An arginine near the start of the ferric uptake regulation protein from Burkholderiaceae gives this binding site its character. It carries a positive charge on a long, partly greasy stalk, amid a patch of leucine, valine and histidine side chains. The binder that faces it is a 67-residue miniprotein with two helices joined by a loop. Every structure and binding effect described here is computed, and nothing has been measured.

The target sequence: MRPTSSRVAVLHLFHEFPHEHMTADQVFRRVPPETEQCSLASVYRALAQLLDAGLITSAWIGEQRVVYELNRGTRHSHLVCSDCGTICDIDDNALESQHAAIAAAREFRYASASLVIFGRCAQCEASLDSAVRRAGAPHGVDRRA

The starting binder: PEERARRRRRYQAQLRSYIALFEYVLEKIEKQGPSLSRSQRILIYDLMEVIYRIIRELARLAAAARQ

The arginine is the target's Arg7. The binder's second helix lies over it and Val8, reaching across to the target's Gln49, Leu50, Asp52 and Ala53. The binder's first helix runs past the target's Leu11, His12, His15 and Glu16 toward Leu55, Leu70 and Asn71. All replacements are in the binder, and each mutant is built from and compared with the parent, the best design up to that point.

Change: p.Tyr18Leu and p.Gln32His. Predicted effect on the binder's hold on the target: far looser. Both sit in the first helix, where Tyr18 rests against the target's His12 and Gln32 only grazes its Ala53 and Asn71. The mutant cannot be placed on the target with confidence, so its contacts are unknown. Leucine may be a poor substitute for a flat aromatic ring beside histidine, though either replacement could be responsible.

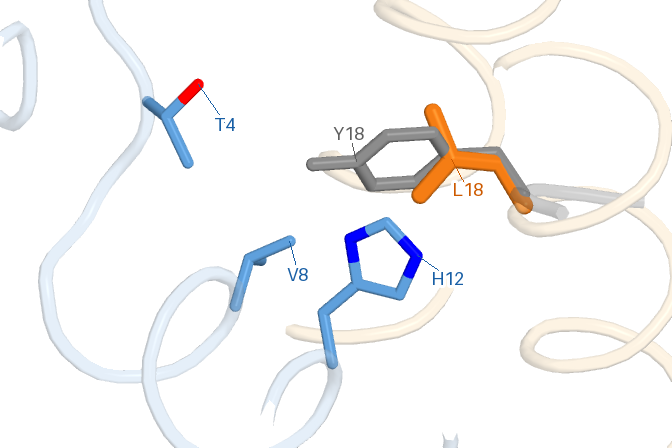
The p.Tyr18Leu site near the target's Thr4, Val8 and His12, with the old side chain gray, the new one orange and target residues blue. Dashes in these pictures mark polar contacts in a single prediction; some don't hold up in repeat predictions, and the text doesn't count them.

The pair p.Leu43Phe and p.Leu47Ala seems, in the prediction, to leave affinity intact. On the second helix, Phe43 keeps the leucine's contacts with the target's Arg7, Gln49 and Ala53 and adds Leu50. Ala47 gives up Arg7 and Leu50 and merely brushes Val8, while the binder's Tyr24 stops leaning on the target's Leu55. The larger side chain may cover for the smaller one a turn away. The parent stays.

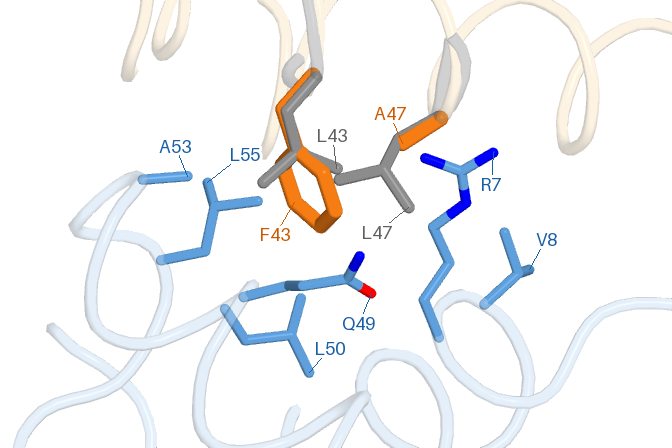
The replacements p.Leu43Phe and p.Leu47Ala, with the target's Arg7, Val8, Gln49, Leu50, Ala53 and Leu55.

With p.Ala20Val and p.Leu61Ala, the mutant's computed affinity is much lower than the parent's. Ala20, in the first helix, only skims the target's His15, and Leu61, late in the second, has no lasting contact. The mutant has no reliable bound position, which such minor contacts do not explain. Valine favors a helix less than alanine does, so the binder's own structure might be involved.

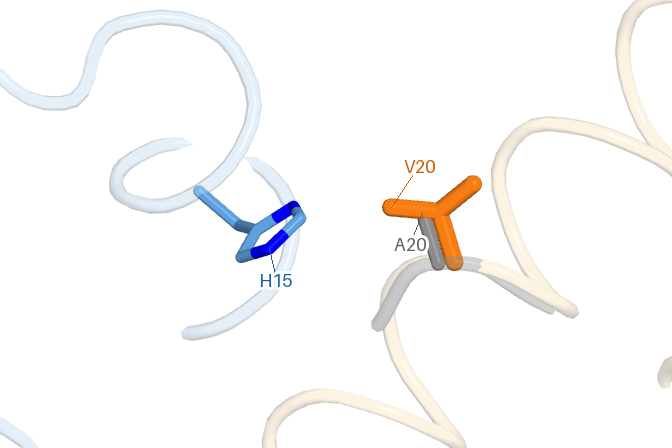
The p.Ala20Val site beside the target's His15.

Introducing p.Ser17Gln and p.Tyr24Glu is expected to lower binding sharply. These first-helix positions are both busy in the parent. Ser17 hydrogen bonds to the target's His12 and Glu16, while Tyr24 lies against His15, Leu55 and Leu70 and hydrogen bonds to the backbone of Leu55 and Asn71. No dependable complex emerges. Swapping a ring for a negative charge among leucines is probably costly, but the longer side chain at 17 may also hurt.

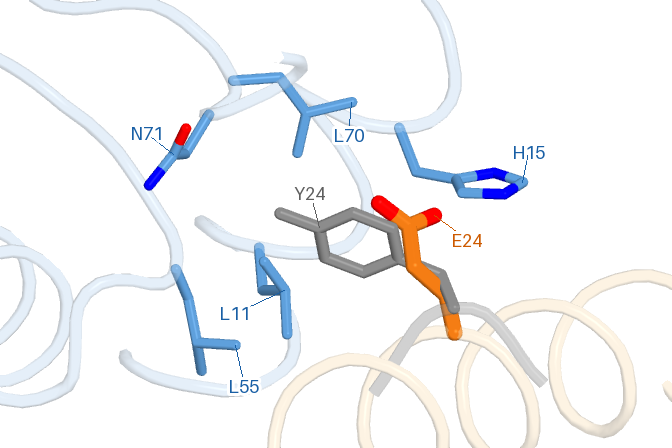
The p.Tyr24Glu site among the target's Leu11, His15, Leu55, Leu70 and Asn71.

Change: p.Asp46Glu and p.Glu57Asp. Predicted effect on the hold: tighter. In the second helix, Asp46 hardly reaches the target's Arg7, whereas Glu46, one methylene longer, forms a salt bridge with it. Further along, shortening Glu57 removes only a faint touch on the target's Met1. The extra reach at 46 is the likelier explanation, although the two are not tested separately. Both replacements are carried forward in the new parent.

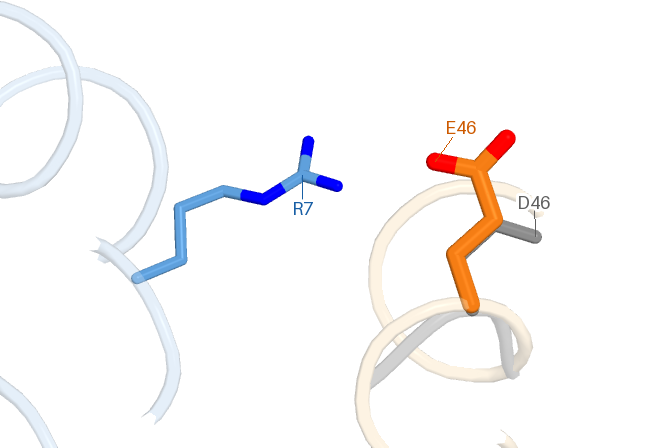
The replacement p.Asp46Glu and the target's Arg7.

Together, p.Gln40Ala and p.Arg53Glu seem to enhance modelled affinity. Near the start of the second helix, Gln40 touches the target's Asp52 and hydrogen bonds to its backbone; Ala40 instead nestles against the target's Ala53. The binder's Arg53, on the same helix, has no stable partner, but Glu53 makes a salt bridge with the target's Arg2. Reversing that charge plausibly suits this arginine-bearing end of the target, and the small nonpolar contact may help too. This mutant becomes the parent.

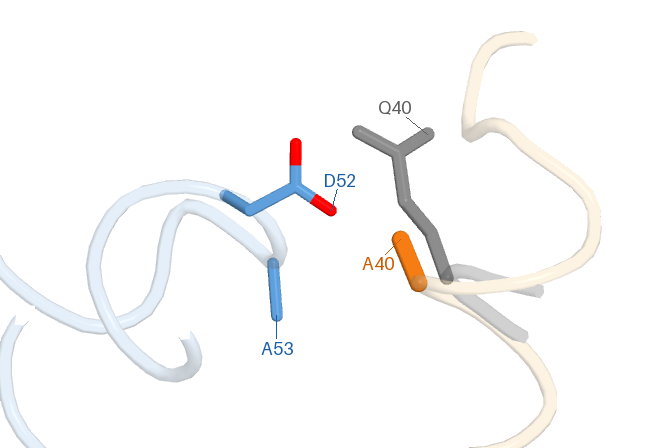
The replacement p.Gln40Ala, with the target's Asp52 and Ala53.

For the mutant carrying p.Gln14Glu and p.Leu43Ala, predicted affinity is about the same as the parent's. Position 14, in the first helix, stays clear of the target either way. Leu43 lies against the target's Arg7 and Gln49, while Ala43 only grazes Arg7. The binder's Leu47 picks up Val8, but the Ser17 bond to Glu16, the Ala40 contact and the Glu46 salt bridge all disappear. The contacts do not explain why those losses cost so little. The parent is kept.

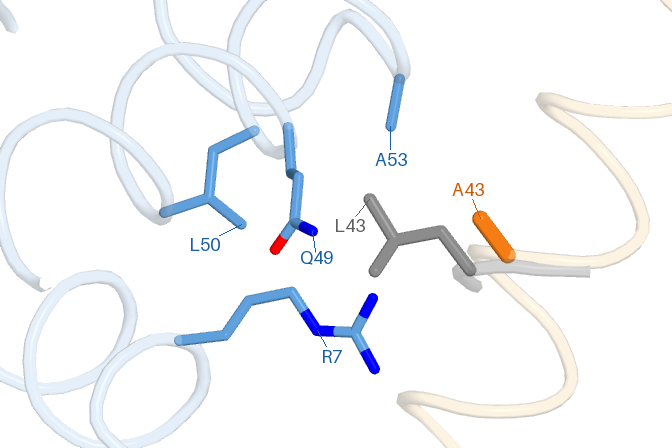
The replacement p.Leu43Ala, with the target's Arg7, Gln49, Leu50 and Ala53.

Introducing p.Ser39Asn and p.Leu61Val should, by the prediction, leave binding intact. They lie toward opposite ends of the second helix. Asn39 loses the serine's slight touch on the target's Asp52, and Val61 brushes the target's Met1 just as the leucine does. Both are on the rim of the interface, with apparently little to gain or lose, and neither is retained.

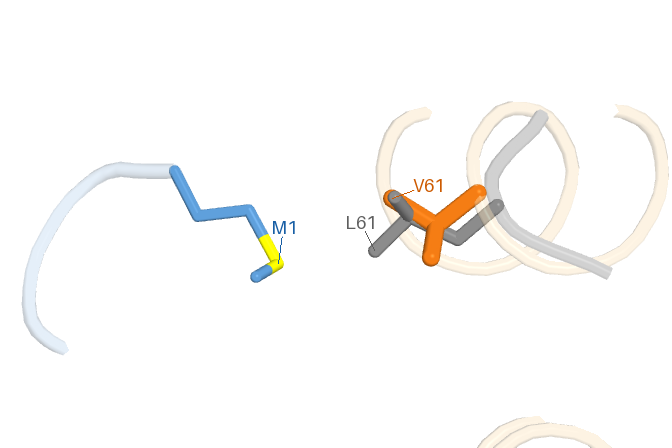
The replacement p.Leu61Val near the target's Met1.

Change: p.Ser17Tyr and p.Ile51Leu. Predicted effect on the hold: much looser. In the parent, Ser17 bridges the target's His12 and Glu16, and Ile51, in the second helix, sits against its Val8. The mutant finds no trustworthy position. Tyrosine keeps a hydroxyl but carries it much farther from the backbone. Both mutants that enlarge Ser17 fare badly, hinting at limited room, though each carries another interface replacement.

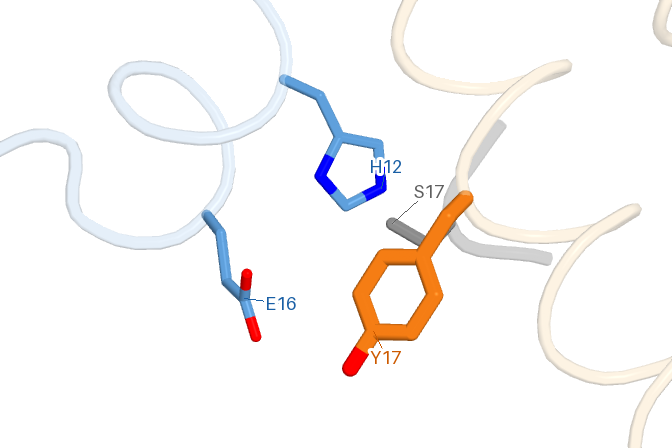
The p.Ser17Tyr site, with the target's His12 and Glu16.

The combination of p.Ala20Leu and p.Lys28Glu seems to diminish computed affinity. Leu20 skims the target's His15, as alanine does. Two turns along the first helix, Glu28 keeps the lysine's contact with the target's Leu55 but loses its hydrogen bond to the Asn71 backbone. New hydrogen bonds from the binder's Tyr18 to His12 and Gln32 to the Gly54 backbone do not make up the difference. A carboxylate facing a backbone carbonyl could be unfavorable, though Leu20 may contribute.

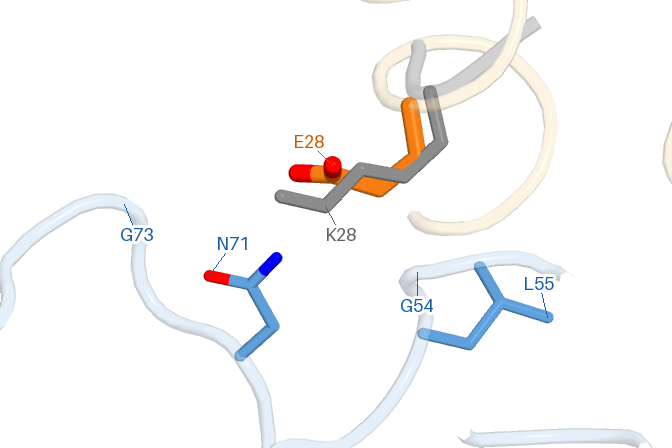
The replacement p.Lys28Glu, with the target's Gly54, Leu55, Asn71 and Gly73.

Seemingly, p.Ser39Asn with p.Ile44Leu gives the same predicted affinity as the parent. Asn39 again drops the faint touch on the target's Asp52. In the second helix, Leu44 keeps the isoleucine's contact with the target's Ala53 and extends to Leu55. This nonpolar patch appears to accept either shape, and the added contact brings no clear benefit. The parent stands.

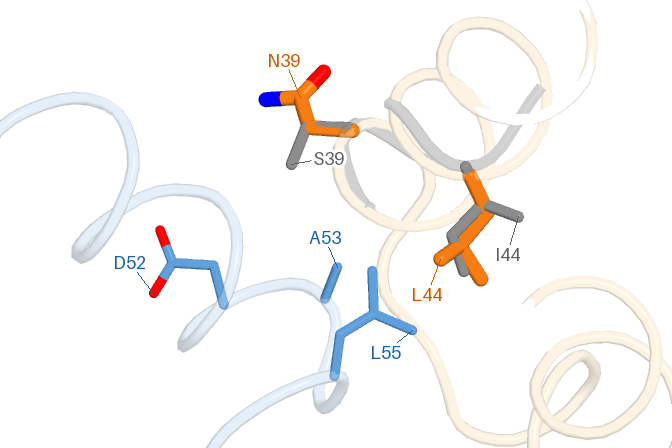
The replacements p.Ile44Leu and p.Ser39Asn, with the target's Asp52, Ala53 and Leu55.

Introducing p.Ala20Ser and p.Ala40Pro is predicted to lower binding. Ser20 still just brushes the target's His15, and Pro40 still meets its Ala53, but the surroundings shift. The binder's Gln32 gains a hydrogen bond to the Ala53 backbone, Ser39 meets Ala53, and Glu46 meets Val8. Meanwhile Leu43 leaves the target's Gln49, Ile44 leaves Ala53, and Leu47 leaves Arg7. Proline's rigid ring may reseat the second helix, although the serine cannot be ruled out.

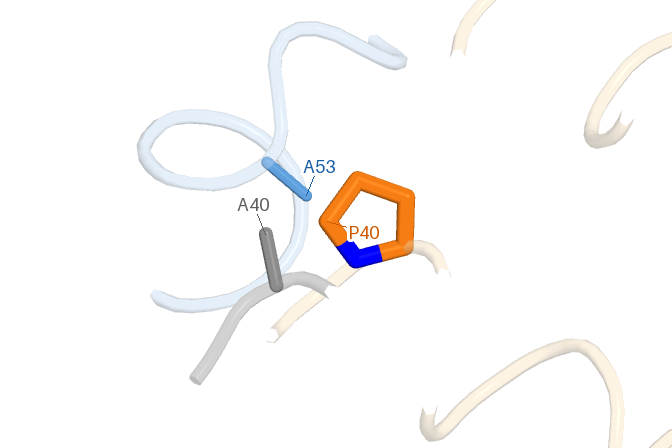
The replacement p.Ala40Pro beside the target's Ala53, with the old binder laid onto the new pose.

Change: p.Leu21Phe and p.Leu36Phe. Predicted effect on the hold: far looser. In the first helix, Phe21 touches the same target residues as the leucine: Leu11, His12 and His15. In the loop, Phe36 loses a marginal contact with the target's Ala53. More telling is the binder's Tyr24, which loses its packing against Leu55 and its hydrogen bonds to the Leu55 and Asn71 backbone. A bulky ring at 21 may wedge the helix away, unseating the tyrosine a turn along, though the loop replacement could play a part.

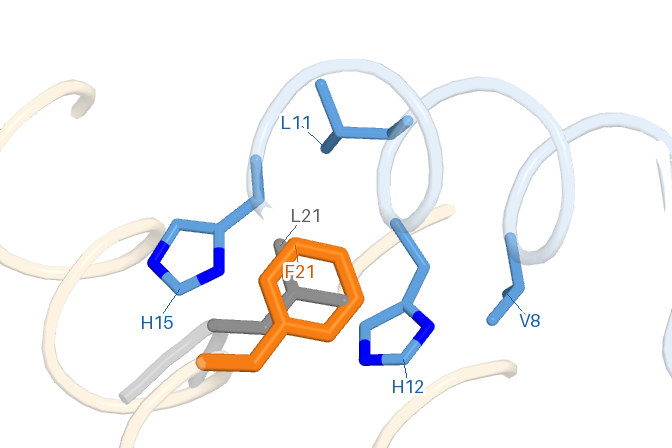
The replacement p.Leu21Phe, with the target's Val8, Leu11, His12 and His15.

Pairing p.Ala40Pro with p.Glu53Phe seems to diminish predicted affinity. Pro40 now scarcely reaches the target's Ala53, and Phe53 lies against the target's Arg2 without the salt bridge. The binder's Gln32 and Ser37 gain hydrogen bonds to the Ala53 backbone and Asp52, and Leu43 finds Leu11. Yet Leu43, Ile44 and Leu47 lose the same contacts as in the earlier proline mutant. That repetition points toward proline disturbing the helix's fit, with the missing charge a possible further cost.

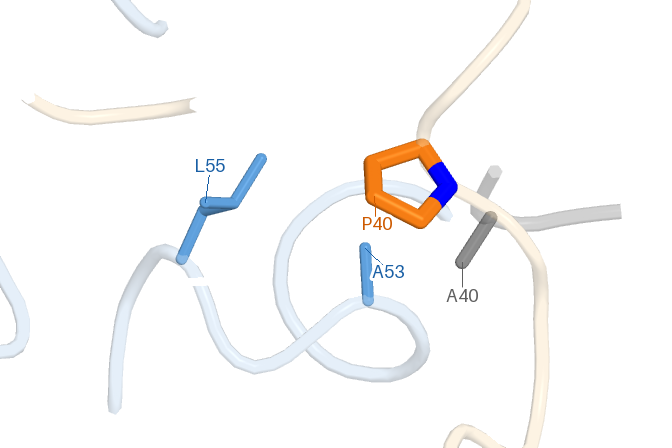
The replacement p.Ala40Pro near the target's Ala53 and Leu55, with the old binder laid onto the new pose.

With p.Ala20Arg and p.Val50Ile, modelled affinity roughly matches the parent's. Arg20 brushes the target's His15 and Glu16 without forming a salt bridge. In the second helix, Ile50 keeps the valine's contact with the target's Val8 and adds Ser5. There seems to be room for an extra carbon here, and size alone is probably no obstacle at position 20. Neither replacement is carried forward.

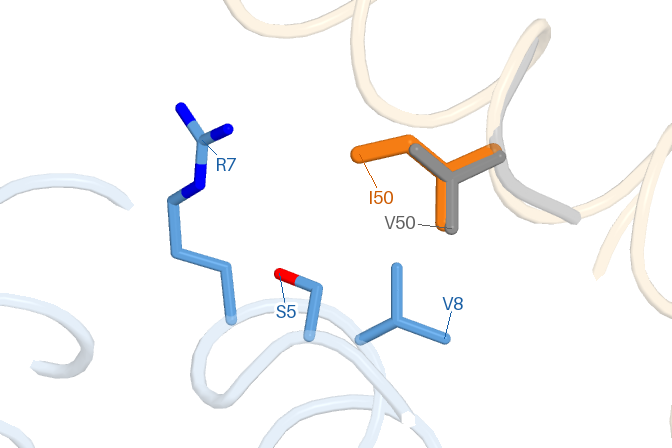
The replacement p.Val50Ile, with the target's Ser5, Arg7 and Val8.

Introducing p.Leu36Val and p.Leu47Asp is expected to leave binding about where it is. Val36, in the loop, skims the target's Asp52 as well as Ala53. Asp47 keeps the leucine's contact with Arg7, adds Val8 and forms a salt bridge to the arginine. The binder's Tyr18 and Gln32 gain hydrogen bonds to His12 and the Ala53 backbone, while Tyr24 loses its packing against Leu55. The new charge pair may only repay the cost of stripping water from an aspartate. The parent remains.

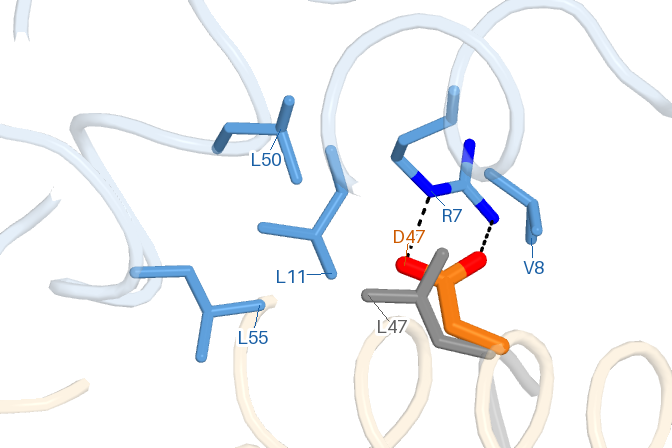
The replacement p.Leu47Asp, with the target's Arg7, Val8, Leu11, Leu50 and Leu55.

Change: p.Leu21Arg and p.Ile44Val. Predicted effect on the hold: much looser. The parent's Leu21 fits among the target's Leu11, His12 and His15, and Ile44 covers the target's Ala53. The mutant yields no credible bound arrangement. Putting a long, charged side chain into the leucine's snug spot is the more drastic change and, like the phenylalanine mutant, suggests that position 21 is selective.

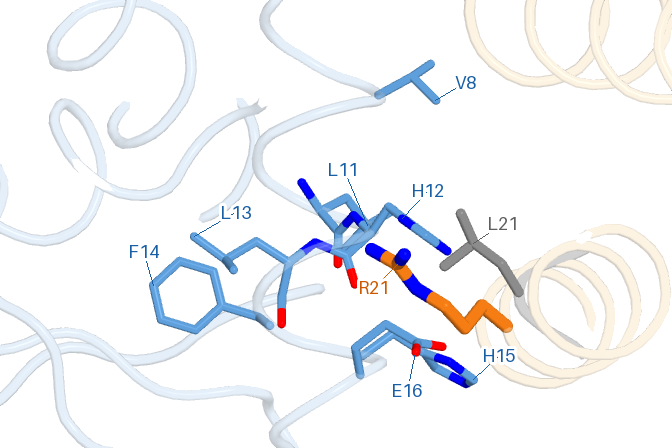
The p.Leu21Arg site near the target's Val8, Leu11, His12 and His15, with the mutant laid onto the parent's pose.

The replacements p.Lys28Gln and p.Ile44Val seem to leave computed affinity intact. Gln28 keeps contact with the target's Leu55 but loses the bond to the Asn71 backbone. Val44 only grazes the target's Ala53, which the binder's Leu36 now meets and Ala40 leaves. Valine's tolerance here strengthens the case against Arg21 in the previous mutant. The lysine's hydrogen bond also looks dispensable, so the Glu28 mutant more likely suffers from its charge or from Leu20. The parent is unchanged.

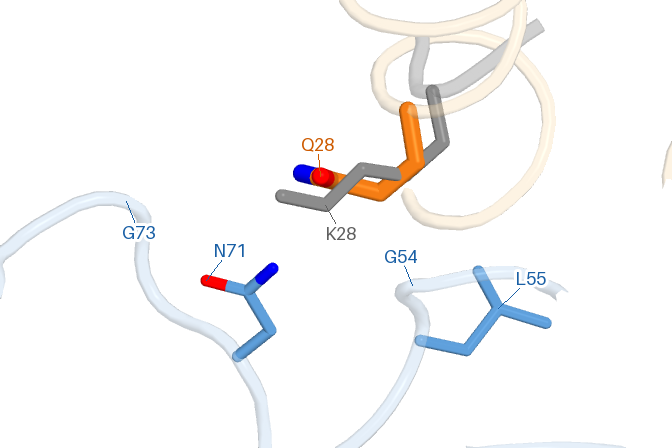
The replacement p.Lys28Gln, with the target's Gly54, Leu55, Asn71 and Gly73.

For p.Leu36Pro with p.Leu43Ala, predicted affinity is again about the parent's. Pro36, in the loop, makes no persistent contact, and Ala43 trades packing against the target's Arg7 and Gln49 for light touches on Arg7 and Leu55. The binder's Ile44, Leu47 and Val50 lose their contacts, while Val25 gains Leu55, Ser39 gains Gln49, and Gln32 bonds to the Ala53 backbone. These gains may offset the losses, a sign that lost second-helix packing need not decide an outcome by itself. Neither replacement is kept.

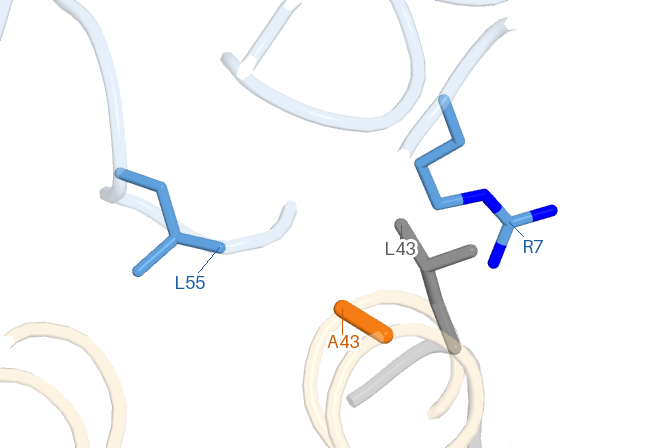
The replacement p.Leu43Ala near the target's Arg7 and Leu55, with the old binder laid onto the new pose.

The best design overall carries p.Gln40Ala, p.Asp46Glu, p.Arg53Glu and p.Glu57Asp, all in the second helix. It is predicted to bind far better than the starting binder, with a confidently modelled interface that also brings its Leu58 against the target's Met1.

The final binder: PEERARRRRRYQAQLRSYIALFEYVLEKIEKQGPSLSRSARILIYELMEVIYEIIRDLARLAAAARQ

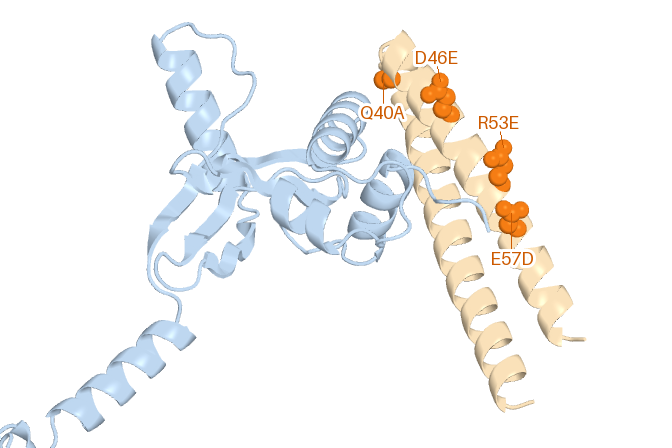
The whole final complex, with the target pale blue, the binder pale orange and the side chains that differ from the start as orange spheres.

Against this target, the predictions favor a binder with a closely fitted first helix. That means a small hydrogen-bonding residue at 17 for the target's His12 and Glu16, an aromatic ring at 18 beside His12, and leucine at 21 among Leu11, His12 and His15. Tyrosine at 24 supplies both a ring for His15, Leu55 and Leu70 and hydrogen bonds to the target's backbone. Lysine or glutamine serves at 28.

On the second helix, the predictions favor glutamates at 46 and 53, within reach of the target's Arg7 and Arg2. They also favor alanine at 40, with aliphatic side chains at 44 for the target's Ala53 and at 50 and 51 for its Val8. Positions 43 and 47 accept considerable variety, and extra contacts there bring no clear predicted gain.

Because every replacement is tested with a partner, the warnings are inferences. The predictions argue against larger residues at 17, bulk or positive charge at 21, loss of the rings at 18 and 24, proline at 40 and, more tentatively, negative charge at 28.